# An antibody Fv against a Streptomyces nuclear transport factor 2 family protein

The binder covers a mixed surface on its target, a nuclear transport factor 2 family protein from Streptomyces. Strands supply a hydrophobic patch of valine and leucine side chains, while asparagines and charged residues on the surrounding strands, loops and helix give it a polar rim.

Target sequence: MTDASTILRLDRSRRDAMLGADGEALAALLDDGVVWIHGNGNINTKEEILDYIGNARTKYLSIERTEEDIRFLGGLAFISGVEDMKVEVAEGVLALRNRFTVVWEPSGEDSKIINCQFTSMREPALQQKKA

Starting antibody Fv: VH: QVQLQESGAGLVKPSETLSLTCGVAGGSLKFASWSWIRQPPGKGLEWIGEIFSNGKTNYNPSLKSRVTISVDTSKSQFSLKLSSVTAADTAVYYCARSVFIPIAFIASTYWGQGTLVTVSS VL: DIQMTQSPSILSASVGDRVTITCRASQSISHKLAWYQQKPGKAPTLVIYDASRLASGVPSRFSGTESGTEFTLTISSLQPDDFATYYCQQYYSKSLTFGQGTKLEIK

Predicted starting complex, target first:
Amino acid sequence: MTDASTILRLDRSRRDAMLGADGEALAALLDDGVVWIHGNGNINTKEEILDYIGNARTKYLSIERTEEDIRFLGGLAFISGVEDMKVEVAEGVLALRNRFTVVWEPSGEDSKIINCQFTSMREPALQQKKA
Amino acid sequence: QVQLQESGAGLVKPSETLSLTCGVAGGSLKFASWSWIRQPPGKGLEWIGEIFSNGKTNYNPSLKSRVTISVDTSKSQFSLKLSSVTAADTAVYYCARSVFIPIAFIASTYWGQGTLVTVSS
Amino acid sequence: DIQMTQSPSILSASVGDRVTITCRASQSISHKLAWYQQKPGKAPTLVIYDASRLASGVPSRFSGTESGTEFTLTISSLQPDDFATYYCQQYYSKSLTFGQGTKLEIK
Repeated sequence: MTDASTILRLDRSRRDAMLGADGEALAALLDDGVVWIHGNGNINTKEEILDYIGNARTKYLSIERTEEDIRFLGGLAFISGVEDMKVEVAEGVLALRNRFTVVWEPSGEDSKIINCQFTSMREPALQQKKA
Repeated sequence: QVQLQESGAGLVKPSETLSLTCGVAGGSLKFASWSWIRQPPGKGLEWIGEIFSNGKTNYNPSLKSRVTISVDTSKSQFSLKLSSVTAADTAVYYCARSVFIPIAFIASTYWGQGTLVTVSS
Repeated sequence: DIQMTQSPSILSASVGDRVTITCRASQSISHKLAWYQQKPGKAPTLVIYDASRLASGVPSRFSGTESGTEFTLTISSLQPDDFATYYCQQYYSKSLTFGQGTKLEIK
């Protein structure tokens, strides 16, 4: 039986993999059939997410969470909350604020994300890079 | 405002290597796709391939055996080599910068003016 | 390879007309579709990205739609500046492909 603390720790590991651009660590936490829906409605497969991270298309600078909650239903774990992100792109630094749901299939340390949905709480803002 | 400029020989003999350089001004090479596209006279656009600042490449499978794209970040340049050329490789060659951001509604493209390369004996 | 098939190849129209150009993908490309405009002797410029989003500085008379694997570019009231060749391009796969082009010319 996989408990909430294990799932929350693995989700933090997933976020750390994104911040460190660690495609191998990220791949280990994603189901091969994962559906990743961004706050603007764009959708990515596992291969596309890993390519996006691994091809220096962006750099995740920070991922901060509030209102984090976890519930178990139907053998799945659902994490929800609010996520503030800063992401460096070619045009500068994007600031995003999203409401999210991340769905995990529990299997102890082999638990995997099967679905992510983000909903933009405001239009993403492009900021200037720090000096 | 990013600016791109193609340079290289405009005439190449059959069986030799076509070689072009794209100079990039007004921005970093990071976080964008740097590509080569060609257009034979009177015909459509053909994507040749792309490179990222980390050196990762993707090539058109029909050209892959003859194509090398390189980046020199210290000179803010990227280049195309196309080996074993024939008359079918006569085209206007463009370099381009493309950004398509999946997490936001941000996209931009910048293209060079294009340079005609003629393959003729 | 994902094949992009444009139609028509040539479209004749008058200033003020509503025109529609179609691009069909050989498989699902998840709205990762751009439209480019090219005038003679010049490089292409971006008109639409993500199937339906206007690029910066593009007039609102341009619009794009997606239905399954079919994509359209519409110009609601054709202006003299809009006579050009239009290309779609998918960026879903690692091997990007263009449609064959549609030449929009004055009737």

Binder residues are marked HC for the heavy chain or LC for the light chain, and unmarked residues belong to the target. Numbering is sequential along each chain. All structures and binding effects are computational estimates that experiments would have to confirm. Each mutant is built from and compared with the baseline, the best design up to that point.

## CDR-H3 and the neighbouring loops

The first mutant has glutamine in place of HC Ala104 and histidine in place of LC Lys94. The alanine rests against Leu94 and Pro124, with a backbone hydrogen bond to Asn40, and the lysine forms salt bridges with Glu47 and Asp51. Predicted affinity decreases sharply. No reliable complex emerges, so the new contacts are unknown. Glutamine may crowd a tight site, and a mostly neutral histidine would pair less well with the acids.

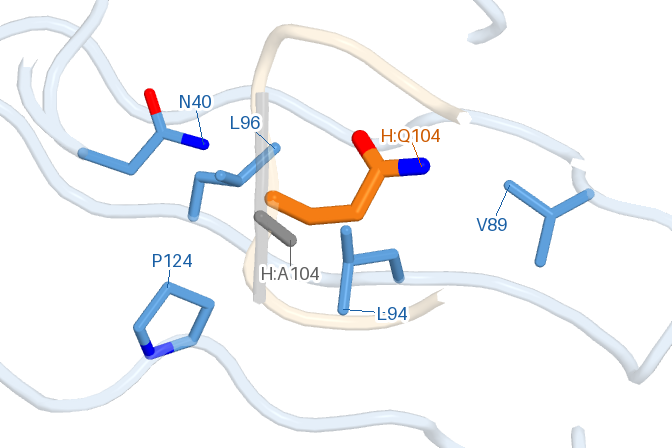
Glutamine (orange) in place of HC Ala104 (gray), with target residues including Asn40, Leu94 and Pro124 in blue. Throughout, dashed lines are the polar contacts of just the one model drawn; the description keeps to bonds found in a majority of the models.

Next, tryptophan in place of HC Arg97 accompanies asparagine in place of LC His31. The arginine forms a salt bridge with Glu91, and the histidine lies against Asn42 and hydrogen-bonds to it. This mutant ranks far worse, and its position on the target is uncertain. Losing the charge opposite Glu91 is a plausible cause, although the two changes cannot be separated.

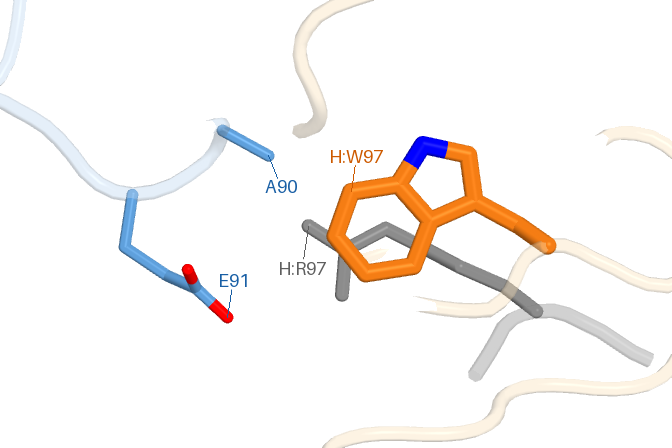
Tryptophan in place of HC Arg97, with target Ala90 and Glu91.

Another mutant combines asparagine in place of HC Phe31 with threonine in place of HC Ala104. The CDR-H1 phenylalanine spans Arg57, Thr58, Lys59, Glu88, Val89 and Ala90, while the alanine meets Asn40, Leu94 and Pro124. The result is expected to be a much weaker binder. Its bound structure is unresolved, but asparagine probably covers less surface than the ring, and the branched threonine may fit poorly.

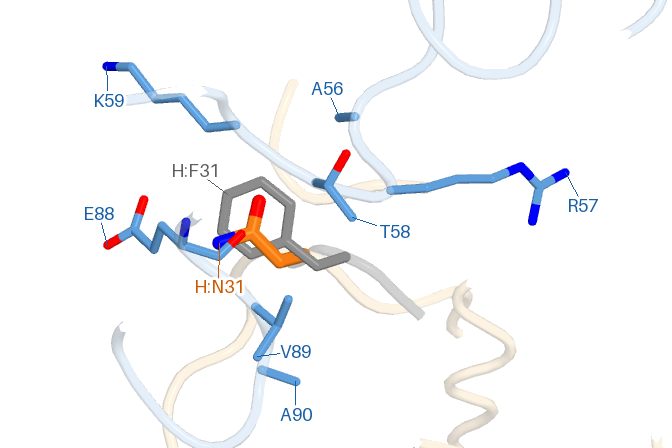
Asparagine in place of HC Phe31, with target Ala56 to Lys59 and Glu88 to Ala90.

Within CDR-H3, leucine is tried in place of both HC Ile103 and HC Ile106. The former contacts His38, Val87, Leu94 and Leu96, and the latter contacts Glu91. The mutant is predicted to bind worse. HC Leu103 retains only His38 and Val87, HC Leu106 touches Leu126, and LC Lys94 no longer rests against Asp51. Because leucine and isoleucine are equal in size, the loss probably reflects side-chain shape at one or both sites.

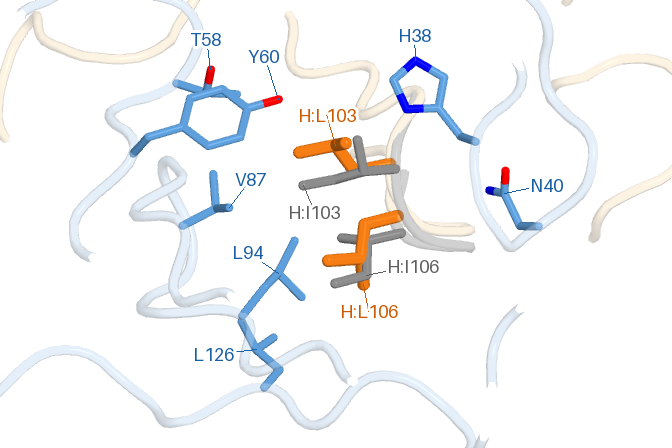
Leucine in place of HC Ile103 and HC Ile106, with target His38, Val87, Leu94 and Leu126.

## The CDR-H1 and CDR-H2 side

Histidine in place of HC Lys56 alters a CDR-H2 residue that leans on Asn55. Predicted affinity is essentially unchanged, and the starting design remains the baseline. Histidine also touches Asn55, which suggests that this contact does not need a lysine. Elsewhere, LC His31 loses its hydrogen bond to Asn42 and LC Lys94 its packing against Asp51.

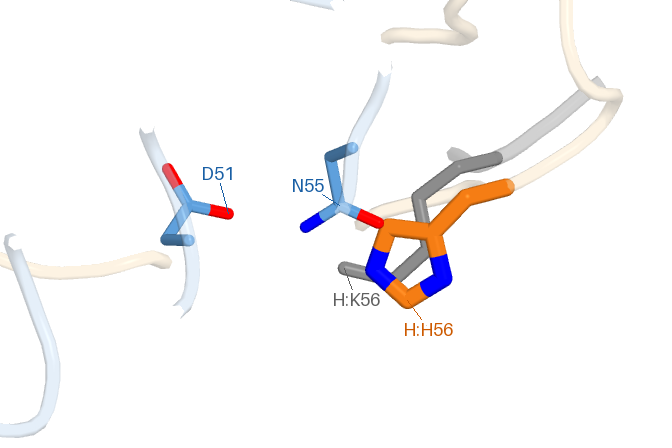
Histidine in place of HC Lys56, with target Asp51 and Asn55.

Leucine in place of HC Lys30 is paired with serine in place of HC Ala104. The lysine only grazes Ala90, whereas the alanine engages Asn40, Leu94 and Pro124. The pair ranks far worse and yields no dependable binding geometry. Glutamine, threonine and serine are all larger and more polar than alanine, so HC position 104 may prefer a small nonpolar residue. Each comes with a second change, however, which leaves that inference tentative.

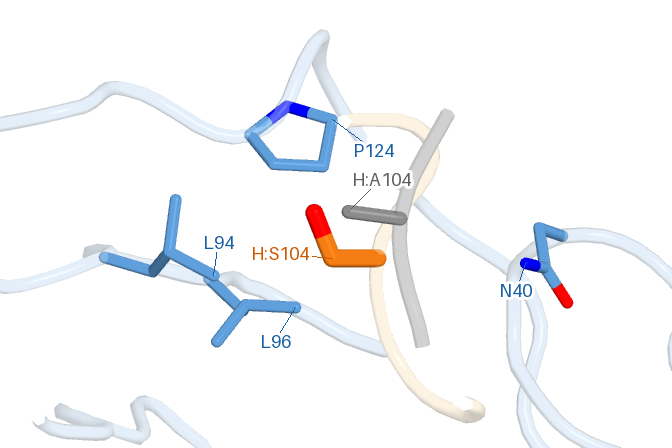
Serine in place of HC Ala104, with target Asn40, Leu94, Leu96 and Pro124.

The following mutant carries tyrosine in place of HC Phe31 and arginine in place of LC Ser30. The phenylalanine lies across Arg57 to Lys59 and Glu88 to Ala90, and the serine just brushes Ile43. Predicted affinity increases, and both changes enter the baseline. Tyrosine preserves the ring contacts and adds a hydrogen bond to Glu88. Arginine lies along Ile43, hydrogen-bonds to its backbone and forms a salt bridge with Glu48. Either change could explain the gain, which comes despite lost packing between HC Phe52 and Asn55 and between LC Lys94 and Asp51.

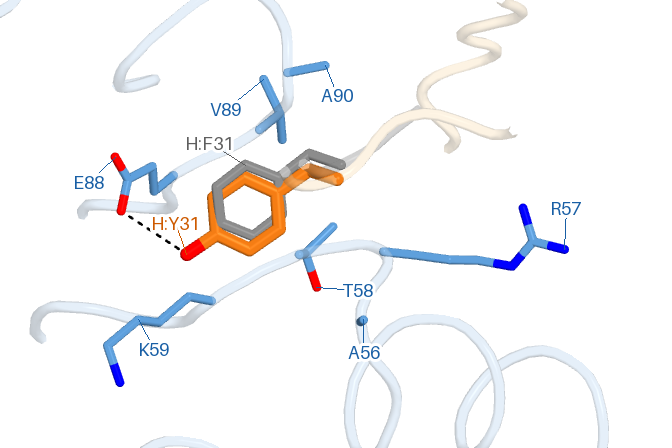
Tyrosine in place of HC Phe31, with target Ala56 to Lys59 and Glu88 to Ala90.

## CDR-H3 and the hydrophobic patch

Alanine in place of HC Ile103 comes with arginine in place of HC Ser108. The isoleucine sits against His38, Val87, Leu94 and Leu96, and the serine hydrogen-bonds to Glu91. This mutant is expected to be a weaker binder than the new baseline. HC Arg108 forms a salt bridge with Glu91, but HC Ala103 makes only glancing contact with Asn40, Leu96 and Pro124. HC Ile106 also loses Glu91 and Leu126, and hydrogen bonds shift around the rim. The new charge pair apparently does not make up for the lost packing.

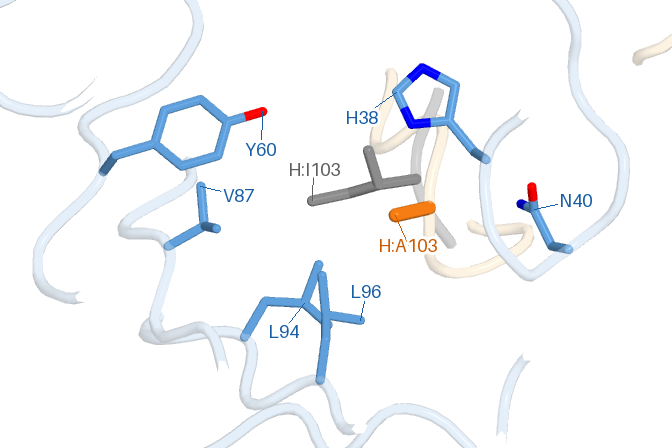
Alanine in place of HC Ile103, with target His38, Val87, Leu94 and Leu96.

Earlier in the same loop, a mutant has isoleucine in place of HC Phe100 and glycine in place of HC Pro102. The phenylalanine has no persistent target contact, while the proline touches Tyr52 and hydrogen-bonds through its backbone to Asn40 and Asn42. Predicted affinity decreases greatly, and the binder cannot be placed with confidence. Glycine may loosen a backbone that proline holds in position, and the phenylalanine may help support the loop.

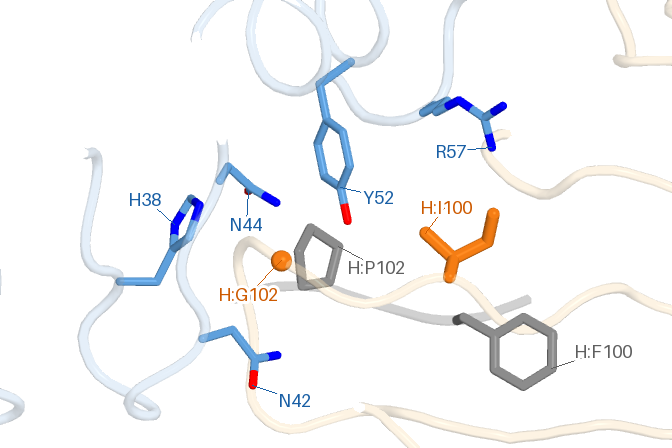
Glycine in place of HC Pro102 and isoleucine in place of HC Phe100, with target His38, Asn42 and Tyr52.

Phenylalanine in place of HC Ile103 is a single change at the contact with His38, Val87, Leu94 and Leu96. The mutant is predicted to bind better and becomes the baseline. The ring keeps those partners and also reaches Thr58 and Val89. It probably fills the patch more completely, consistent with the reduced coverage by leucine and alanine.

Contacts also shift elsewhere. HC Phe52 regains Asn55, and hydrogen bonds link HC Asn54 to the Gly54 backbone and LC Asp50 to Asn42. HC Ala104 loses Leu94, and LC Arg30 gives up both its hydrogen bond and its salt bridge.

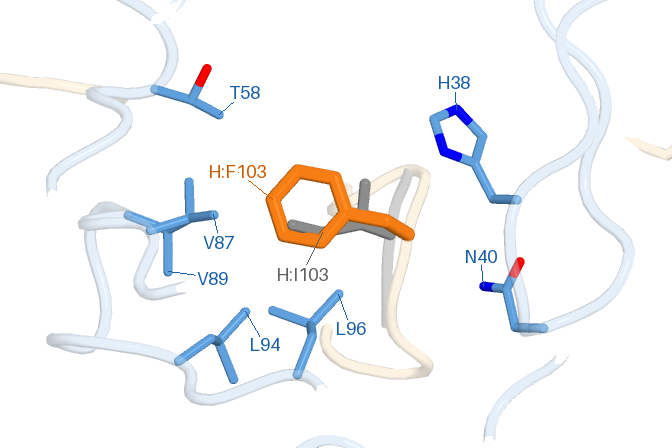
Phenylalanine in place of HC Ile103, with target His38, Thr58, Val87, Val89, Leu94 and Leu96.

## The rim around Arg57 and Glu48

Aspartate in place of HC Ser33 is combined with tyrosine in place of HC Phe52. The serine has no regular partner on the target, and the phenylalanine touches Asn55 and Arg57. The combination ranks far worse. HC Asp33 forms a salt bridge with Arg57, HC Tyr52 keeps the ring contacts, and other contacts appear at Ala56, Tyr60 and Asn40. HC Tyr31, however, loses Arg57, Ala90 and its hydrogen bond to Glu88. That disturbance may contribute, but the contacts do not account for so large a drop.

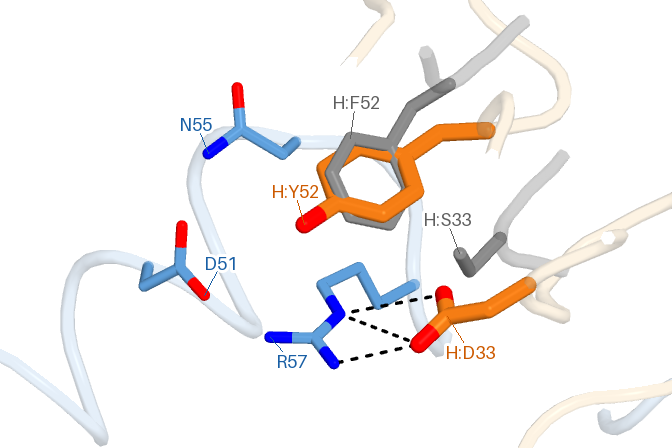
Tyrosine in place of HC Phe52 and aspartate in place of HC Ser33, with target Asp51, Asn55 and Arg57.

A further mutant has glycine in place of HC Tyr31 and histidine in place of HC Phe52. The tyrosine covers Arg57 to Lys59 and Glu88 to Ala90 and hydrogen-bonds to Glu88, while the phenylalanine meets Asn55 and Arg57. This design is predicted to bind much worse, with no trustworthy bound arrangement. Removal of the broad tyrosine contact is a likely cause, though the histidine may share responsibility.

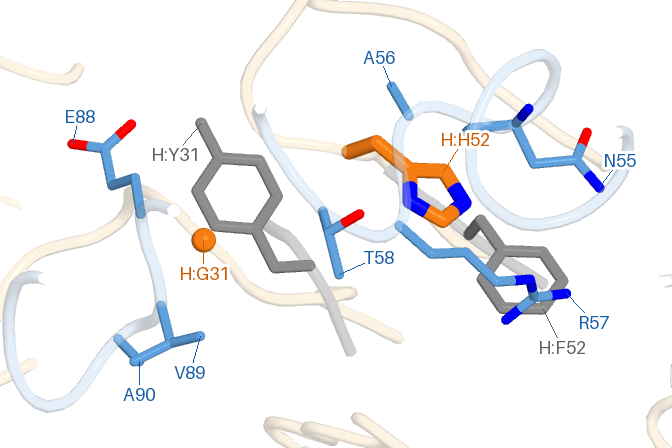
Glycine in place of HC Tyr31 and histidine in place of HC Phe52, with target Asn55 to Thr58 and Glu88 to Ala90.

In CDR-L1, tyrosine is put in place of LC Lys32, which hydrogen-bonds to Asn44 and the Ile43 backbone and forms a salt bridge with Glu48. Predicted affinity decreases. Tyrosine keeps only the bond to Asn44, and HC Phe52 loses Asn55. LC Arg30 recovers its bonds to Ile43 and Glu48, but this seems insufficient to replace the flexible, positively charged lysine.

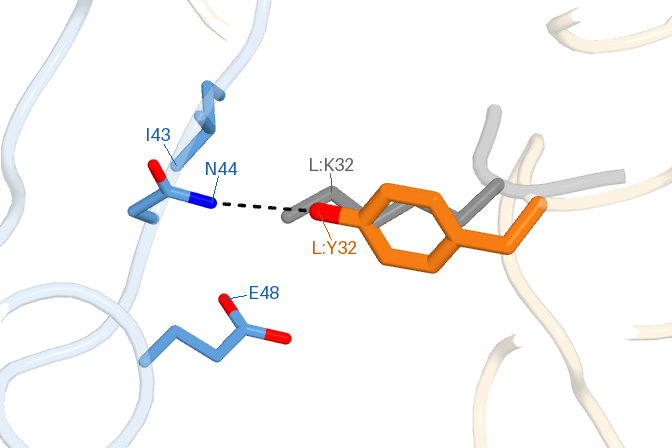
Tyrosine in place of LC Lys32, with target Ile43, Asn44 and Glu48.

In CDR-L3, arginine is put in place of LC Leu96, which makes no consistent contact with the target. The mutant ranks worse. The new side chain lies close to Arg57, and HC Asn54 loses its hydrogen bond to Gly54. Repulsion between the two positive charges is the likely reason.

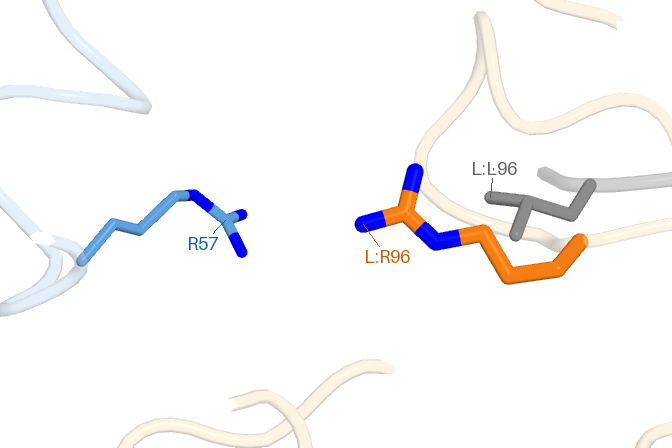
Arginine in place of LC Leu96, with target Arg57.

## The whole interface

The best design carries tyrosine in place of HC Phe31, phenylalanine in place of HC Ile103 and arginine in place of LC Ser30. It is expected to be a much stronger binder than the starting Fv, and its interface is modelled with confidence.

Final sequence: VH: QVQLQESGAGLVKPSETLSLTCGVAGGSLKYASWSWIRQPPGKGLEWIGEIFSNGKTNYNPSLKSRVTISVDTSKSQFSLKLSSVTAADTAVYYCARSVFIPFAFIASTYWGQGTLVTVSS VL: DIQMTQSPSILSASVGDRVTITCRASQSIRHKLAWYQQKPGKAPTLVIYDASRLASGVPSRFSGTESGTEFTLTISSLQPDDFATYYCQQYYSKSLTFGQGTKLEIK

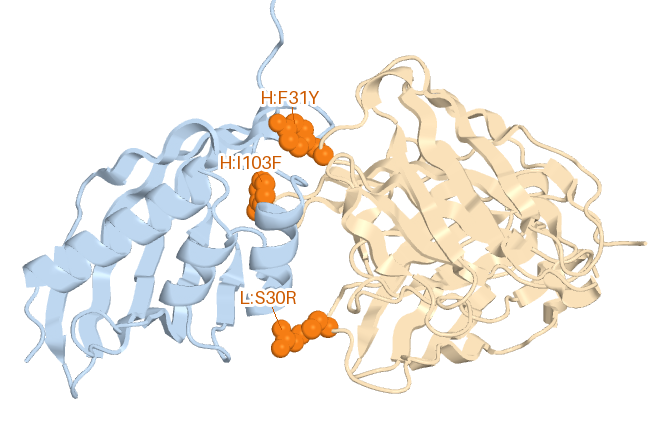
The final complex, with the target in pale blue, the binder in pale orange and the changed side chains as orange spheres.

The predictions favor two aromatic anchors: phenylalanine at HC 103 to fill the hydrophobic patch, and a ring at HC 31, where tyrosine can also hydrogen-bond to Glu88. Only the benefit of HC Phe103 is isolated, since HC Tyr31 arrives together with LC Arg30. Around these anchors, the predictions favor lysine at LC 32 opposite Glu48 and accept lysine or histidine at HC 56. Paired changes tentatively support keeping the rigid HC Pro102, the small HC Ala104 and the aromatic HC Phe52.

The changes to avoid, on this computed evidence, are those that reduce coverage at HC 31 or HC 103, loosen or crowd the tip of CDR-H3, or put positive charge at LC 96 beside Arg57. An added salt bridge appears to offer little when the packing of either anchor is lost with it.